Student: The target is a carrier domain-containing protein from Actinomycetes.

Target sequence: MSSETGTPAVDGAETATEKTVAEVWVEVLKKDTFSTSDDFFAVGGNSMLATLATYKLREKFDKELPLMMVFENPTVTELAKAIDEFVAGDE

Starting minibinder: RRRRRRRRREFLREQYAPFQEFFEENGTSFGDLDEDDFKDFLRRQFKEEFDEDLTDDEIRRLARIMIEFLRENEEFFQ

A model of the two together, with the target as the first chain:
């Protein structure tokens, strides 16, 4: 049977942006026991950790990514897509 | 009526409820907030909840992100 459970987001990330987001989440949550489809706030995140994640992502992408982006796109997959669209539109 | 907007408002209020109590005790509006007191609050929370010892620069940048977010979204926190 498939082993979808237990695949860390860092290993399951398909794009460079997803990998970066997953790595920031590992730093912020202090664990890697989540997948790219898990909700940040369901796996231990909160508003303070979302703020910390936003700060780290702004540093990684050199863009003023809004904090609301995390609240509106709370999975690694969703947030990475939103970041890619933000970066592309800003250029 | 849009149930999606109402759920997002409720979710955000839930996520920031501890900050709401801080603001009510230390300043009654986001514009009246003493930034040094807010930075002290964040430093304590990160240390107590997450065992993070953040630098002064890190705390300053985090406070700025959060204050700007709260001010831009005041309608969700009235």
């Amino acid at each position: 049977m498939s082993s979808e459970t237990g695949t860390p987001a860092v290993d399951g990330a398909e794009t460079a942006t997803e990998k970066t987001v997953a790595e920031v989440w590992v730093e912020v949550l202090k664990k890697d026991t989540f997948s790219t489809s898990d909700d940040f706030f369901a796996v231990g995140g909160n508003s303070m950790l979302a703020t910390l994640a936003t700060y780290k992502l702004r540093e990684k992408f050199d863009k003023e990514l809004p904090l609301m982006m995390v609240f509106e796109n709370p999975t690694v997959t969703e947030l990475a897509k939103a970041i890619d669209e933000f970066v592309a539109g800003d250029e | 009526r849009r149930r999606r907007r109402r759920r997002r408002r409720e979710f955000l209020r839930e996520q920031y409820a501890p900050f709401q109590e801080f603001f009510e005790e230390n300043g009654t509006s986001f514009g009246d907030l003493d930034e040094d007191d807010f930075k002290d609050f964040l430093r304590r929370q990160f240390k107590e909840e997450f065992d993070e010892d953040l630098t002064d620069d890190e705390i300053r940048r985090l406070a700025r992100i959060m204050i700007e977010f709260l001010r831009e979204n005041e309608e969700f926190f009235q």

Tutor: Every structure and binding outcome here comes from computation, not measurement.

Student: What happens on swapping the binder's glutamine 15 to histidine, glutamate 52 to aspartate and leucine 62 to valine?

Tutor: Predicted binding is essentially unchanged, so the starting design remains the incumbent. The smaller Val62 still meets target Thr51, Leu52 and Tyr55, and Asp52 keeps the salt bridge to target Lys30. His15 gives up target Phe71 and a hydrogen bond to the Ser47 backbone.

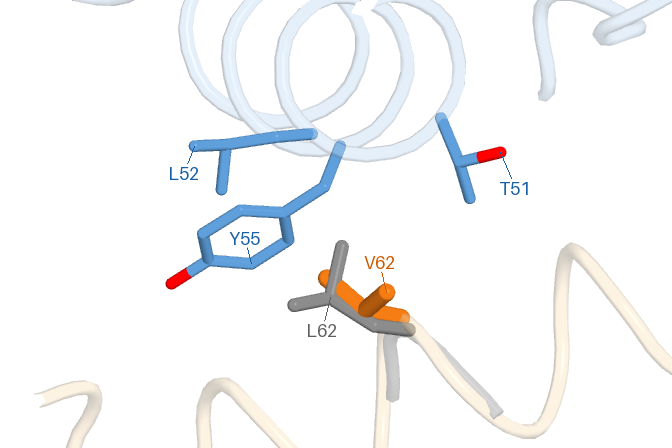
Leucine 62 to valine beside target Thr51, Leu52 and Tyr55, with the old side chain gray, the new orange and the target blue. Each close-up shows one of several predicted models, with close polar atoms joined by dashes; the discussion ignores those that don't recur across predictions.

Student: And tyrosine 16 to glutamine with phenylalanine 19 to asparagine?

Tutor: The calculation disfavors this design. Tyr16 rests against target Ser47 and Phe71, and Phe19 against target Met48; neither polar replacement holds a contact. Asparagine also suits helices poorly, so the cost may lie in the binder's fold.

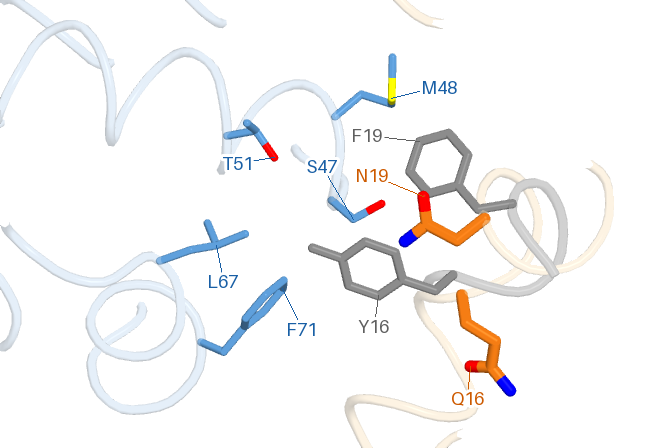
Tyrosine 16 to glutamine and phenylalanine 19 to asparagine, near target Ser47, Met48 and Phe71.

Student: What about phenylalanine 50 to tyrosine and glutamate 52 to lysine?

Tutor: Predicted binding stays about level. Tyr50 still covers target Met48 and Leu49 and adds a hydrogen bond to Asn46. Lys52 replaces the salt bridge to target Lys30 with like charges side by side, which the new contacts may offset.

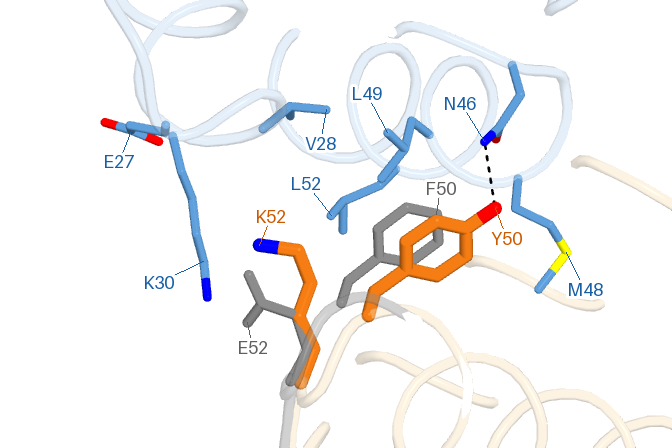
Phenylalanine 50 to tyrosine and glutamate 52 to lysine, near target Lys30, Asn46 and Met48.

Student: Phenylalanine 19 to asparagine with phenylalanine 69 to isoleucine?

Tutor: Predicted binding is greatly reduced, and no reliable complex emerges. In the incumbent, Phe69 lies against target Leu67, Met68 and Phe71. This design fares worse than the earlier one containing Asn19, suggesting that beta-branched isoleucine fits that nonpolar patch poorly.

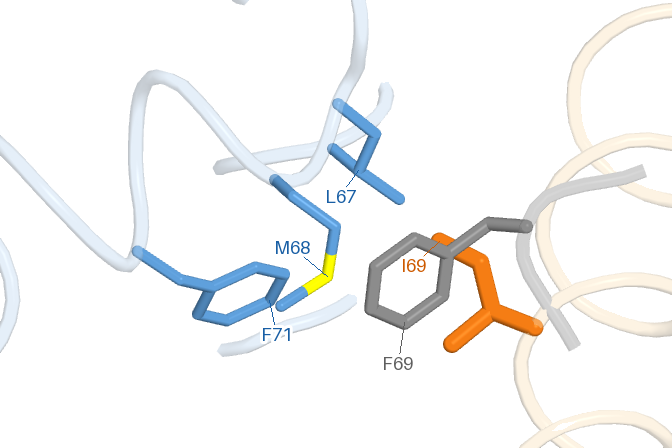
Phenylalanine 69 to isoleucine beside target Leu67, Met68 and Phe71.

Student: How do leucine 12 to tyrosine and glutamate 58 to asparagine fare?

Tutor: They are strongly disfavored by the calculation, which cannot place the binder with confidence. Leu12 contacts target Met68 and Phe71, while Glu58 only grazes target Tyr55. A hydroxyl-bearing ring may suit Leu12's greasy site badly, or asparagine may weaken helix 3.

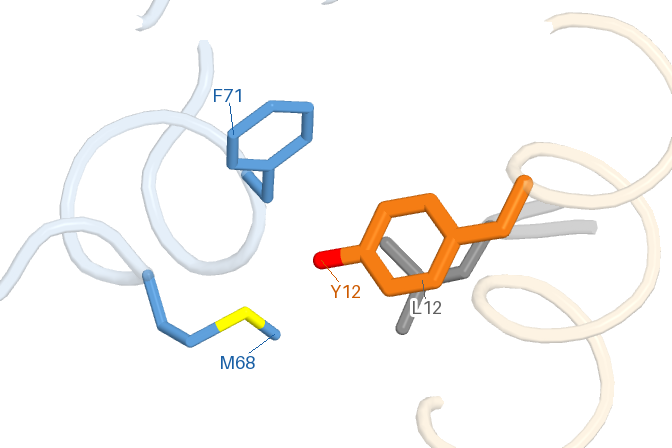
Leucine 12 to tyrosine beside target Met68 and Phe71.

Student: Glutamate 52 to aspartate, leucine 62 to tryptophan and asparagine 73 to methionine?

Tutor: Predicted binding is sharply reduced. Asp52 keeps its salt bridge, but Met73 loosens the contact with target Met68. Trp62 leaves target Tyr55 and hydrogen-bonds to Thr51 and the Met48 backbone, while binder Phe11 and Tyr16 lose target Phe71. The bulky indole may be levering the binder out of position.

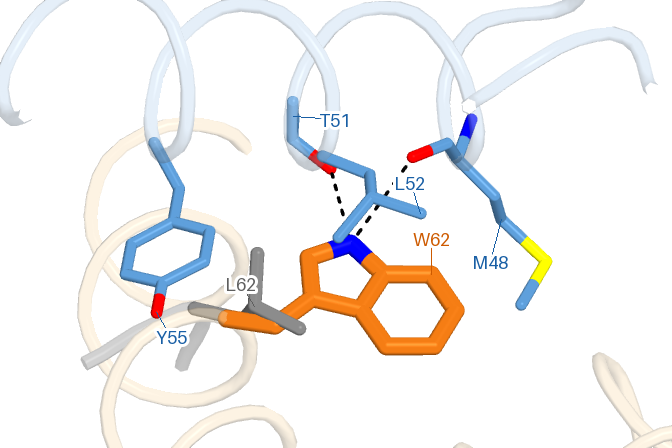
Leucine 62 to tryptophan among target Met48, Thr51, Leu52 and Tyr55.

Student: What of glutamine 45 to arginine, isoleucine 65 to proline and phenylalanine 69 to histidine?

Tutor: The calculation heavily disfavors them and finds no dependable arrangement. Gln45 contacts target Met48, and Ile65 nestles among target Thr51, Thr54, Tyr55, Arg58 and Leu67. Proline probably distorts helix 3, and histidine brings polarity to Phe69's nonpolar site, though their effects cannot be separated.

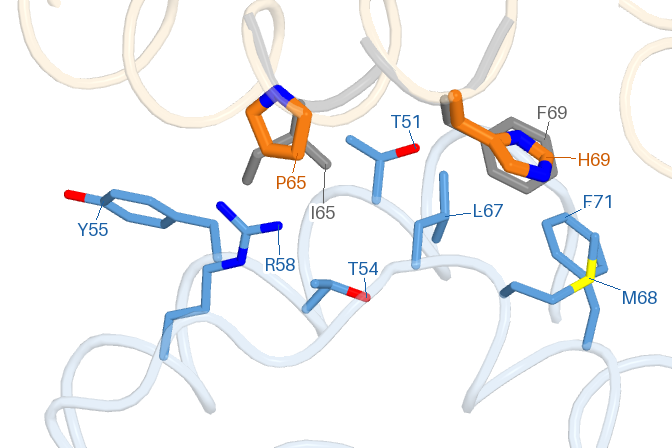
Isoleucine 65 to proline and phenylalanine 69 to histidine, overlaid on the earlier pose near target Tyr55, Leu67 and Phe71.

Student: Tyrosine 16 to arginine and leucine 62 to isoleucine?

Tutor: Predicted binding is about the same. Arg16 holds no contact, Ile62 keeps only target Tyr55, and binder Phe19 leaves target Met48, which binder Met66 picks up. The contacts of Tyr16 and Phe19 thus look dispensable, and their loss alone doesn't explain the earlier setback.

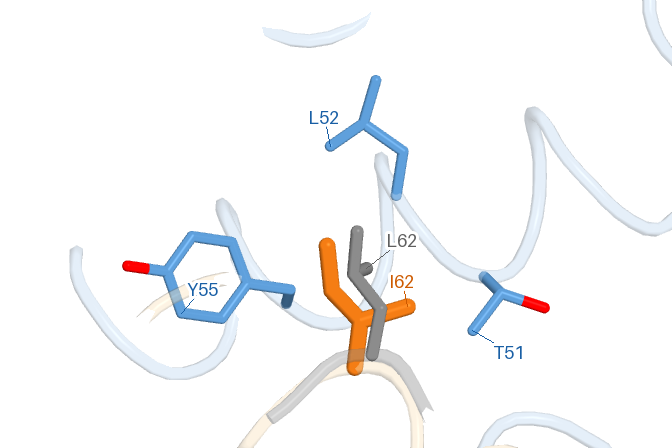
Leucine 62 to isoleucine beside target Thr51, Leu52 and Tyr55.

Student: And arginine 8 to leucine, leucine 12 to phenylalanine and glutamine 15 to asparagine?

Tutor: The calculation has no clear preference. Leu8 trades the salt bridge with target Glu72 for packing against Met68 and Phe71, perhaps covering for Phe12, which disengages. The shorter Asn15 only brushes target Ser47.

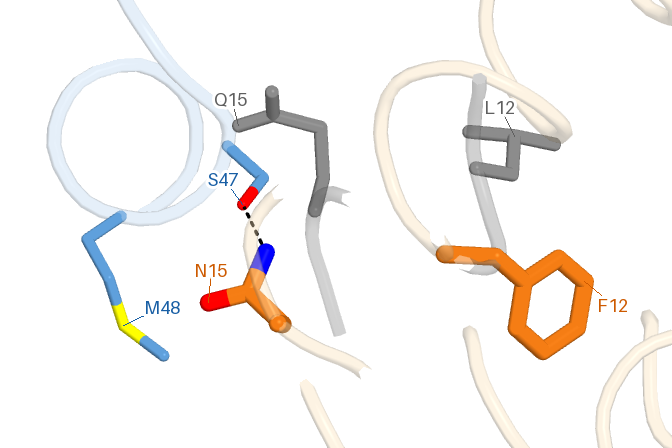
Glutamine 15 to asparagine and leucine 12 to phenylalanine near target Ser47 and Met48, with the old binder overlaid on the new pose.

Student: Phenylalanine 11 to methionine with arginine 61 to glutamate?

Tutor: This leaves predicted binding effectively unchanged. Met11 covers target Phe41 and Phe71 as the ring does, and residue 61 leans on target Tyr55 with either charge. Neither aromaticity at 11 nor positive charge at 61 seems essential.

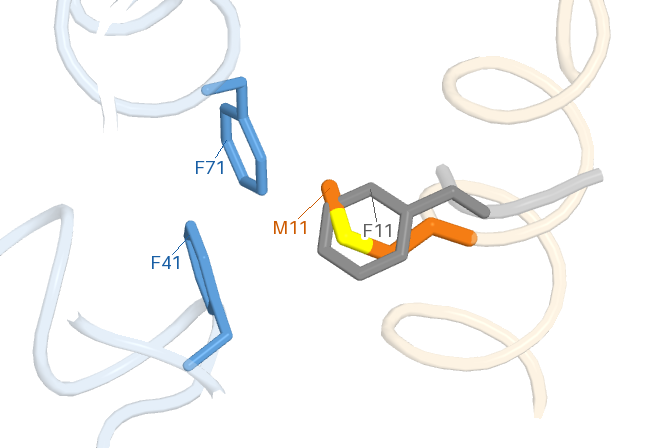
Phenylalanine 11 to methionine beside target Phe41 and Phe71.

Student: What about phenylalanine 46 to tyrosine, phenylalanine 50 to leucine and glutamate 58 to glutamine?

Tutor: Predicted binding is improved, and this design becomes the incumbent. Tyr46 loses target Leu52 but stays against Met48 and hydrogen-bonds to its backbone. Leu50 preserves the contacts with target Met48 and Leu49, and Gln58 settles onto target Tyr55. Adding a hydrogen bond amid nonpolar packing plausibly helps, but the credit belongs to the set.

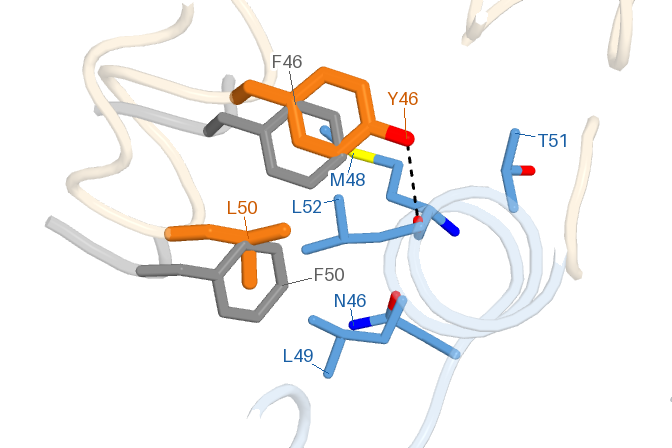
Phenylalanine 50 to leucine and phenylalanine 46 to tyrosine, near target Met48, Leu49 and Leu52.

Student: Phenylalanine 11 to proline and proline 18 to isoleucine?

Tutor: The calculation favors the pair, and both carry forward. Pro11 retains target Phe41 and Phe71 and adds a backbone hydrogen bond to Ser47. Ile18 reaches target Met48, whereas Pro18 has no lasting contact, and binder Tyr16 disengages. Moving the proline earlier may reshape helix 1 to fit this surface.

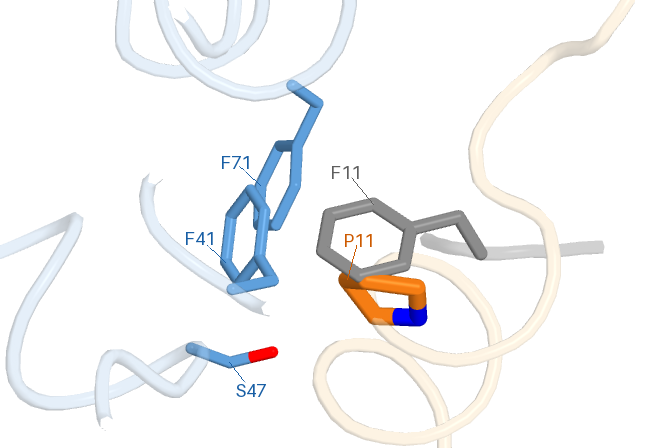
Phenylalanine 11 to proline near target Phe41, Ser47 and Phe71, with the old binder overlaid on the new pose.

Student: Leucine 12 to phenylalanine, leucine 62 to phenylalanine and glutamate 68 to lysine?

Tutor: Predicted binding is much reduced, with no trustworthy placement of the binder. Lys68 removes a salt bridge to target Arg58. Phe62 may crowd target Thr51, Leu52 and Tyr55, echoing the tryptophan design. Phe12 is tolerated in an earlier combination, but could still contribute here.

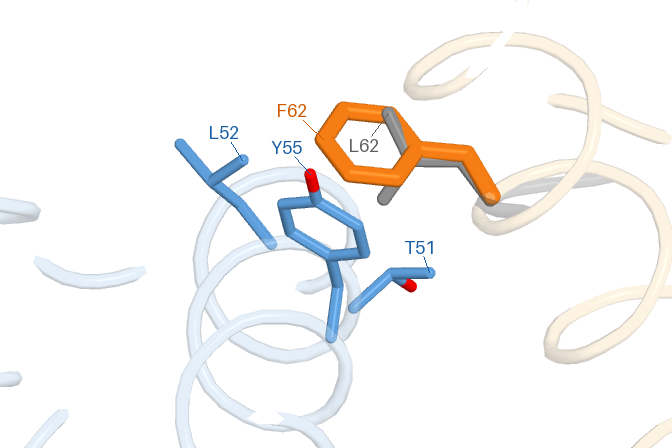
Leucine 62 to phenylalanine, overlaid on the earlier pose beside target Thr51, Leu52 and Tyr55.

Student: How about leucine 12 to asparagine, arginine 61 to proline and glutamate 72 to alanine?

Tutor: That design is disfavored by the calculation. Asn12 loses target Met68 and Phe71, and binder Pro11 slips off target Phe41 and Phe71. Ala72 gives up only a marginal contact. Pro61 still meets target Tyr55 but may strain helix 3, compounding the lost packing.

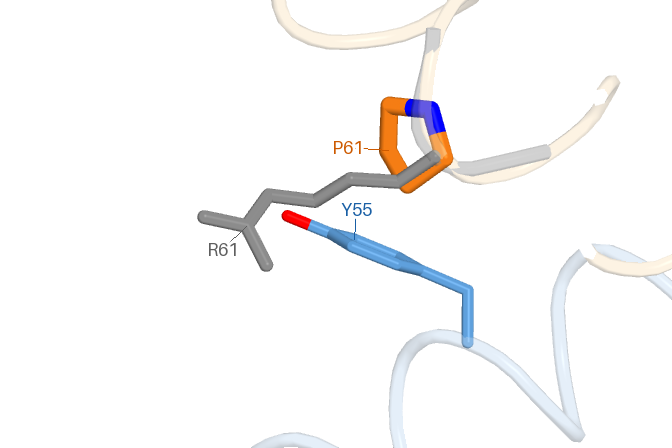
Arginine 61 to proline beside target Tyr55.

Student: Glutamate 10 to arginine and glutamine 15 to leucine?

Tutor: Predicted binding is improved, giving a new incumbent. The contacts don't show why: residue 10 has no stable partner before or after, and Leu15 keeps glutamine's contacts with target Ser47 and Phe71. Leucine may simply be easier to bury beside that aromatic ring.

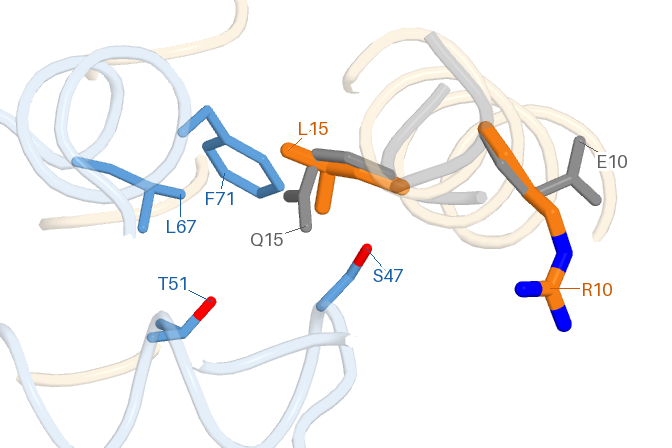
Glutamine 15 to leucine and glutamate 10 to arginine, with target Ser47 and Phe71.

Student: And glutamine 45 to histidine, glutamate 49 to isoleucine and leucine 50 to alanine?

Tutor: Here predicted binding is reduced. His45 stays on target Met48, and Ile49 joins it at the cost of a hydrogen bond to target Asn46. Ala50 loses leucine's contact, by now with target Leu52, and is probably too short to cover this surface.

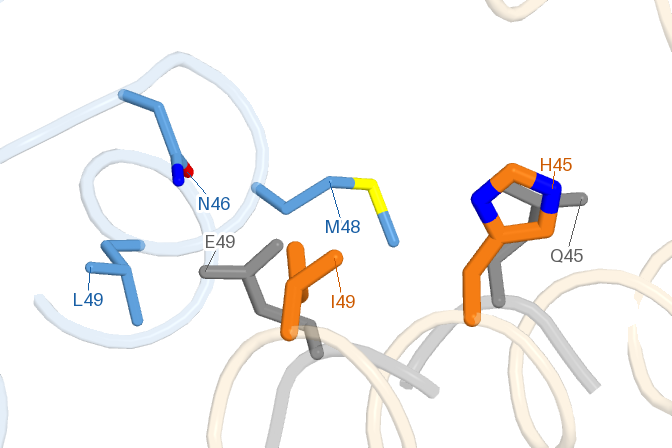
Glutamate 49 to isoleucine and glutamine 45 to histidine, near target Asn46, Met48 and Leu49.

Student: Glutamine 45 to lysine, isoleucine 59 to alanine and leucine 70 to arginine?

Tutor: The calculation favors this design, which takes over as incumbent. Lys45 keeps target Met48, while positions 59 and 70 remain without stable contacts. The benefit may be indirect: binder Arg7 gains target Pro74 and a salt bridge to Glu78, and binder Arg8 reaches target Phe71, although hydrogen bonds to target Asn46 and Ser47 are lost.

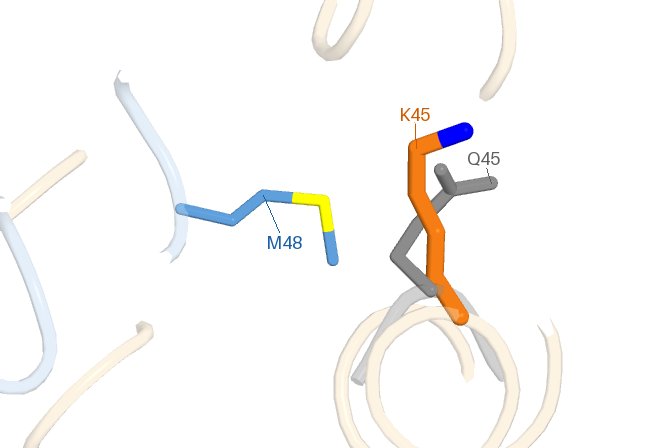
Glutamine 45 to lysine beside target Met48.

Student: What of glutamate 52 to asparagine and glutamate 68 to tyrosine?

Tutor: Predicted binding hardly moves. The salt bridges to target Lys30 and Arg58 both disappear, while binder Leu50 gains a backbone hydrogen bond to that lysine. Removing Glu68 may also ease repulsion from target Glu64. Neither bridge appears indispensable.

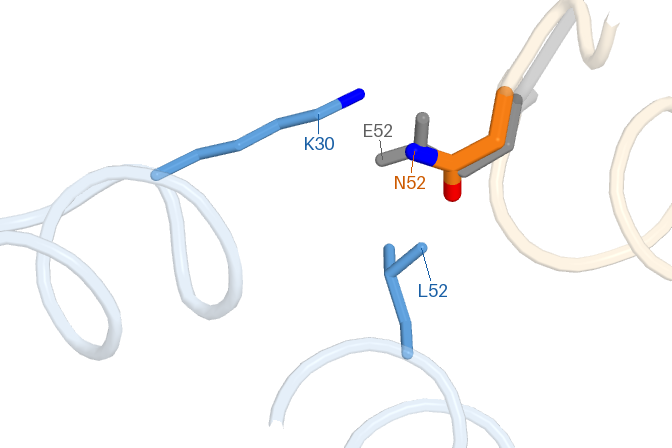
Glutamate 52 to asparagine near target Lys30 and Leu52.

Student: Tyrosine 46 to phenylalanine, glutamate 52 to isoleucine and phenylalanine 69 to leucine?

Tutor: Predicted binding is about unchanged, so the incumbent stands. Phe46 loses the hydrogen bond to target Met48, and Ile52 the bridge to target Lys30. Leu69 retains target Leu67, Met68 and Phe71, suggesting that this patch needs a well-shaped nonpolar partner but not necessarily a ring.

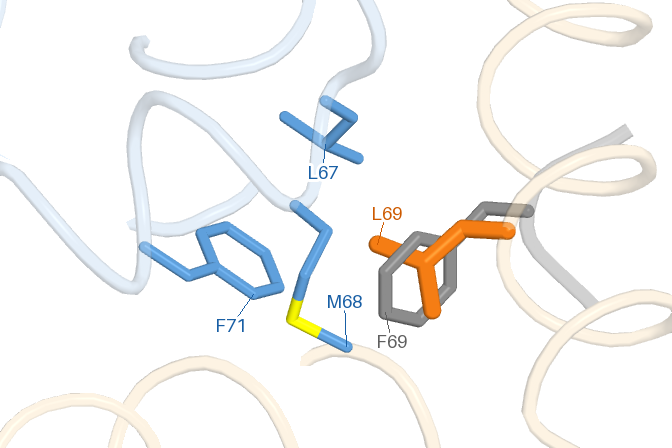
Phenylalanine 69 to leucine beside target Leu67, Met68 and Phe71.

Student: Which design comes out best?

Tutor: The one that adds Lys45, Ala59 and Arg70 to the earlier Arg10, Pro11, Leu15, Ile18, Tyr46, Leu50 and Gln58. Its predicted binding is greatly improved over the start, and its interface is modelled with confidence.

Its sequence: RRRRRRRRRRPLRELYAIFQEFFEENGTSFGDLDEDDFKDFLRRKYKEELDEDLTDDQARRLARIMIEFRRENEEFFQ

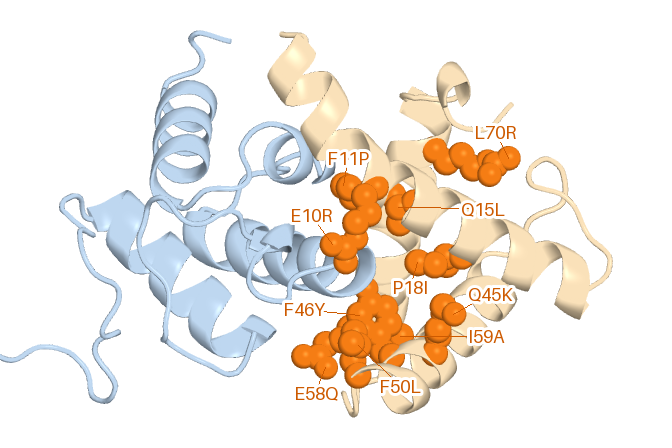
The whole final complex, with the target pale blue, the binder pale orange and side chains that differ from the start as orange spheres.

Student: So what does this target want from a binder?

Tutor: The predictions favor nonpolar coverage from all three helices, though the swaps come in groups, so individual preferences are inferences. On helix 1, Pro11, Leu12 and Leu15 cover the target's Phe41 and Phe71 patch. Binder Ile18, Lys45, Tyr46 and Leu50 surround target Met48; position 46 accepts either tyrosine or phenylalanine, and 50 suits leucine or an aromatic ring.

On helix 3, they favor a modest aliphatic side chain at 62 and isoleucine at 65 against target Thr51 and Tyr55, with phenylalanine or leucine at 69 against target Leu67, Met68 and Phe71. The salt bridges from binder positions 8, 52 and 68 look negotiable.

The disfavored designs suggest avoiding large rings at 62, proline within helix 3, asparagine at 19, tyrosine or asparagine at 12, alanine at 50, and isoleucine or histidine at 69.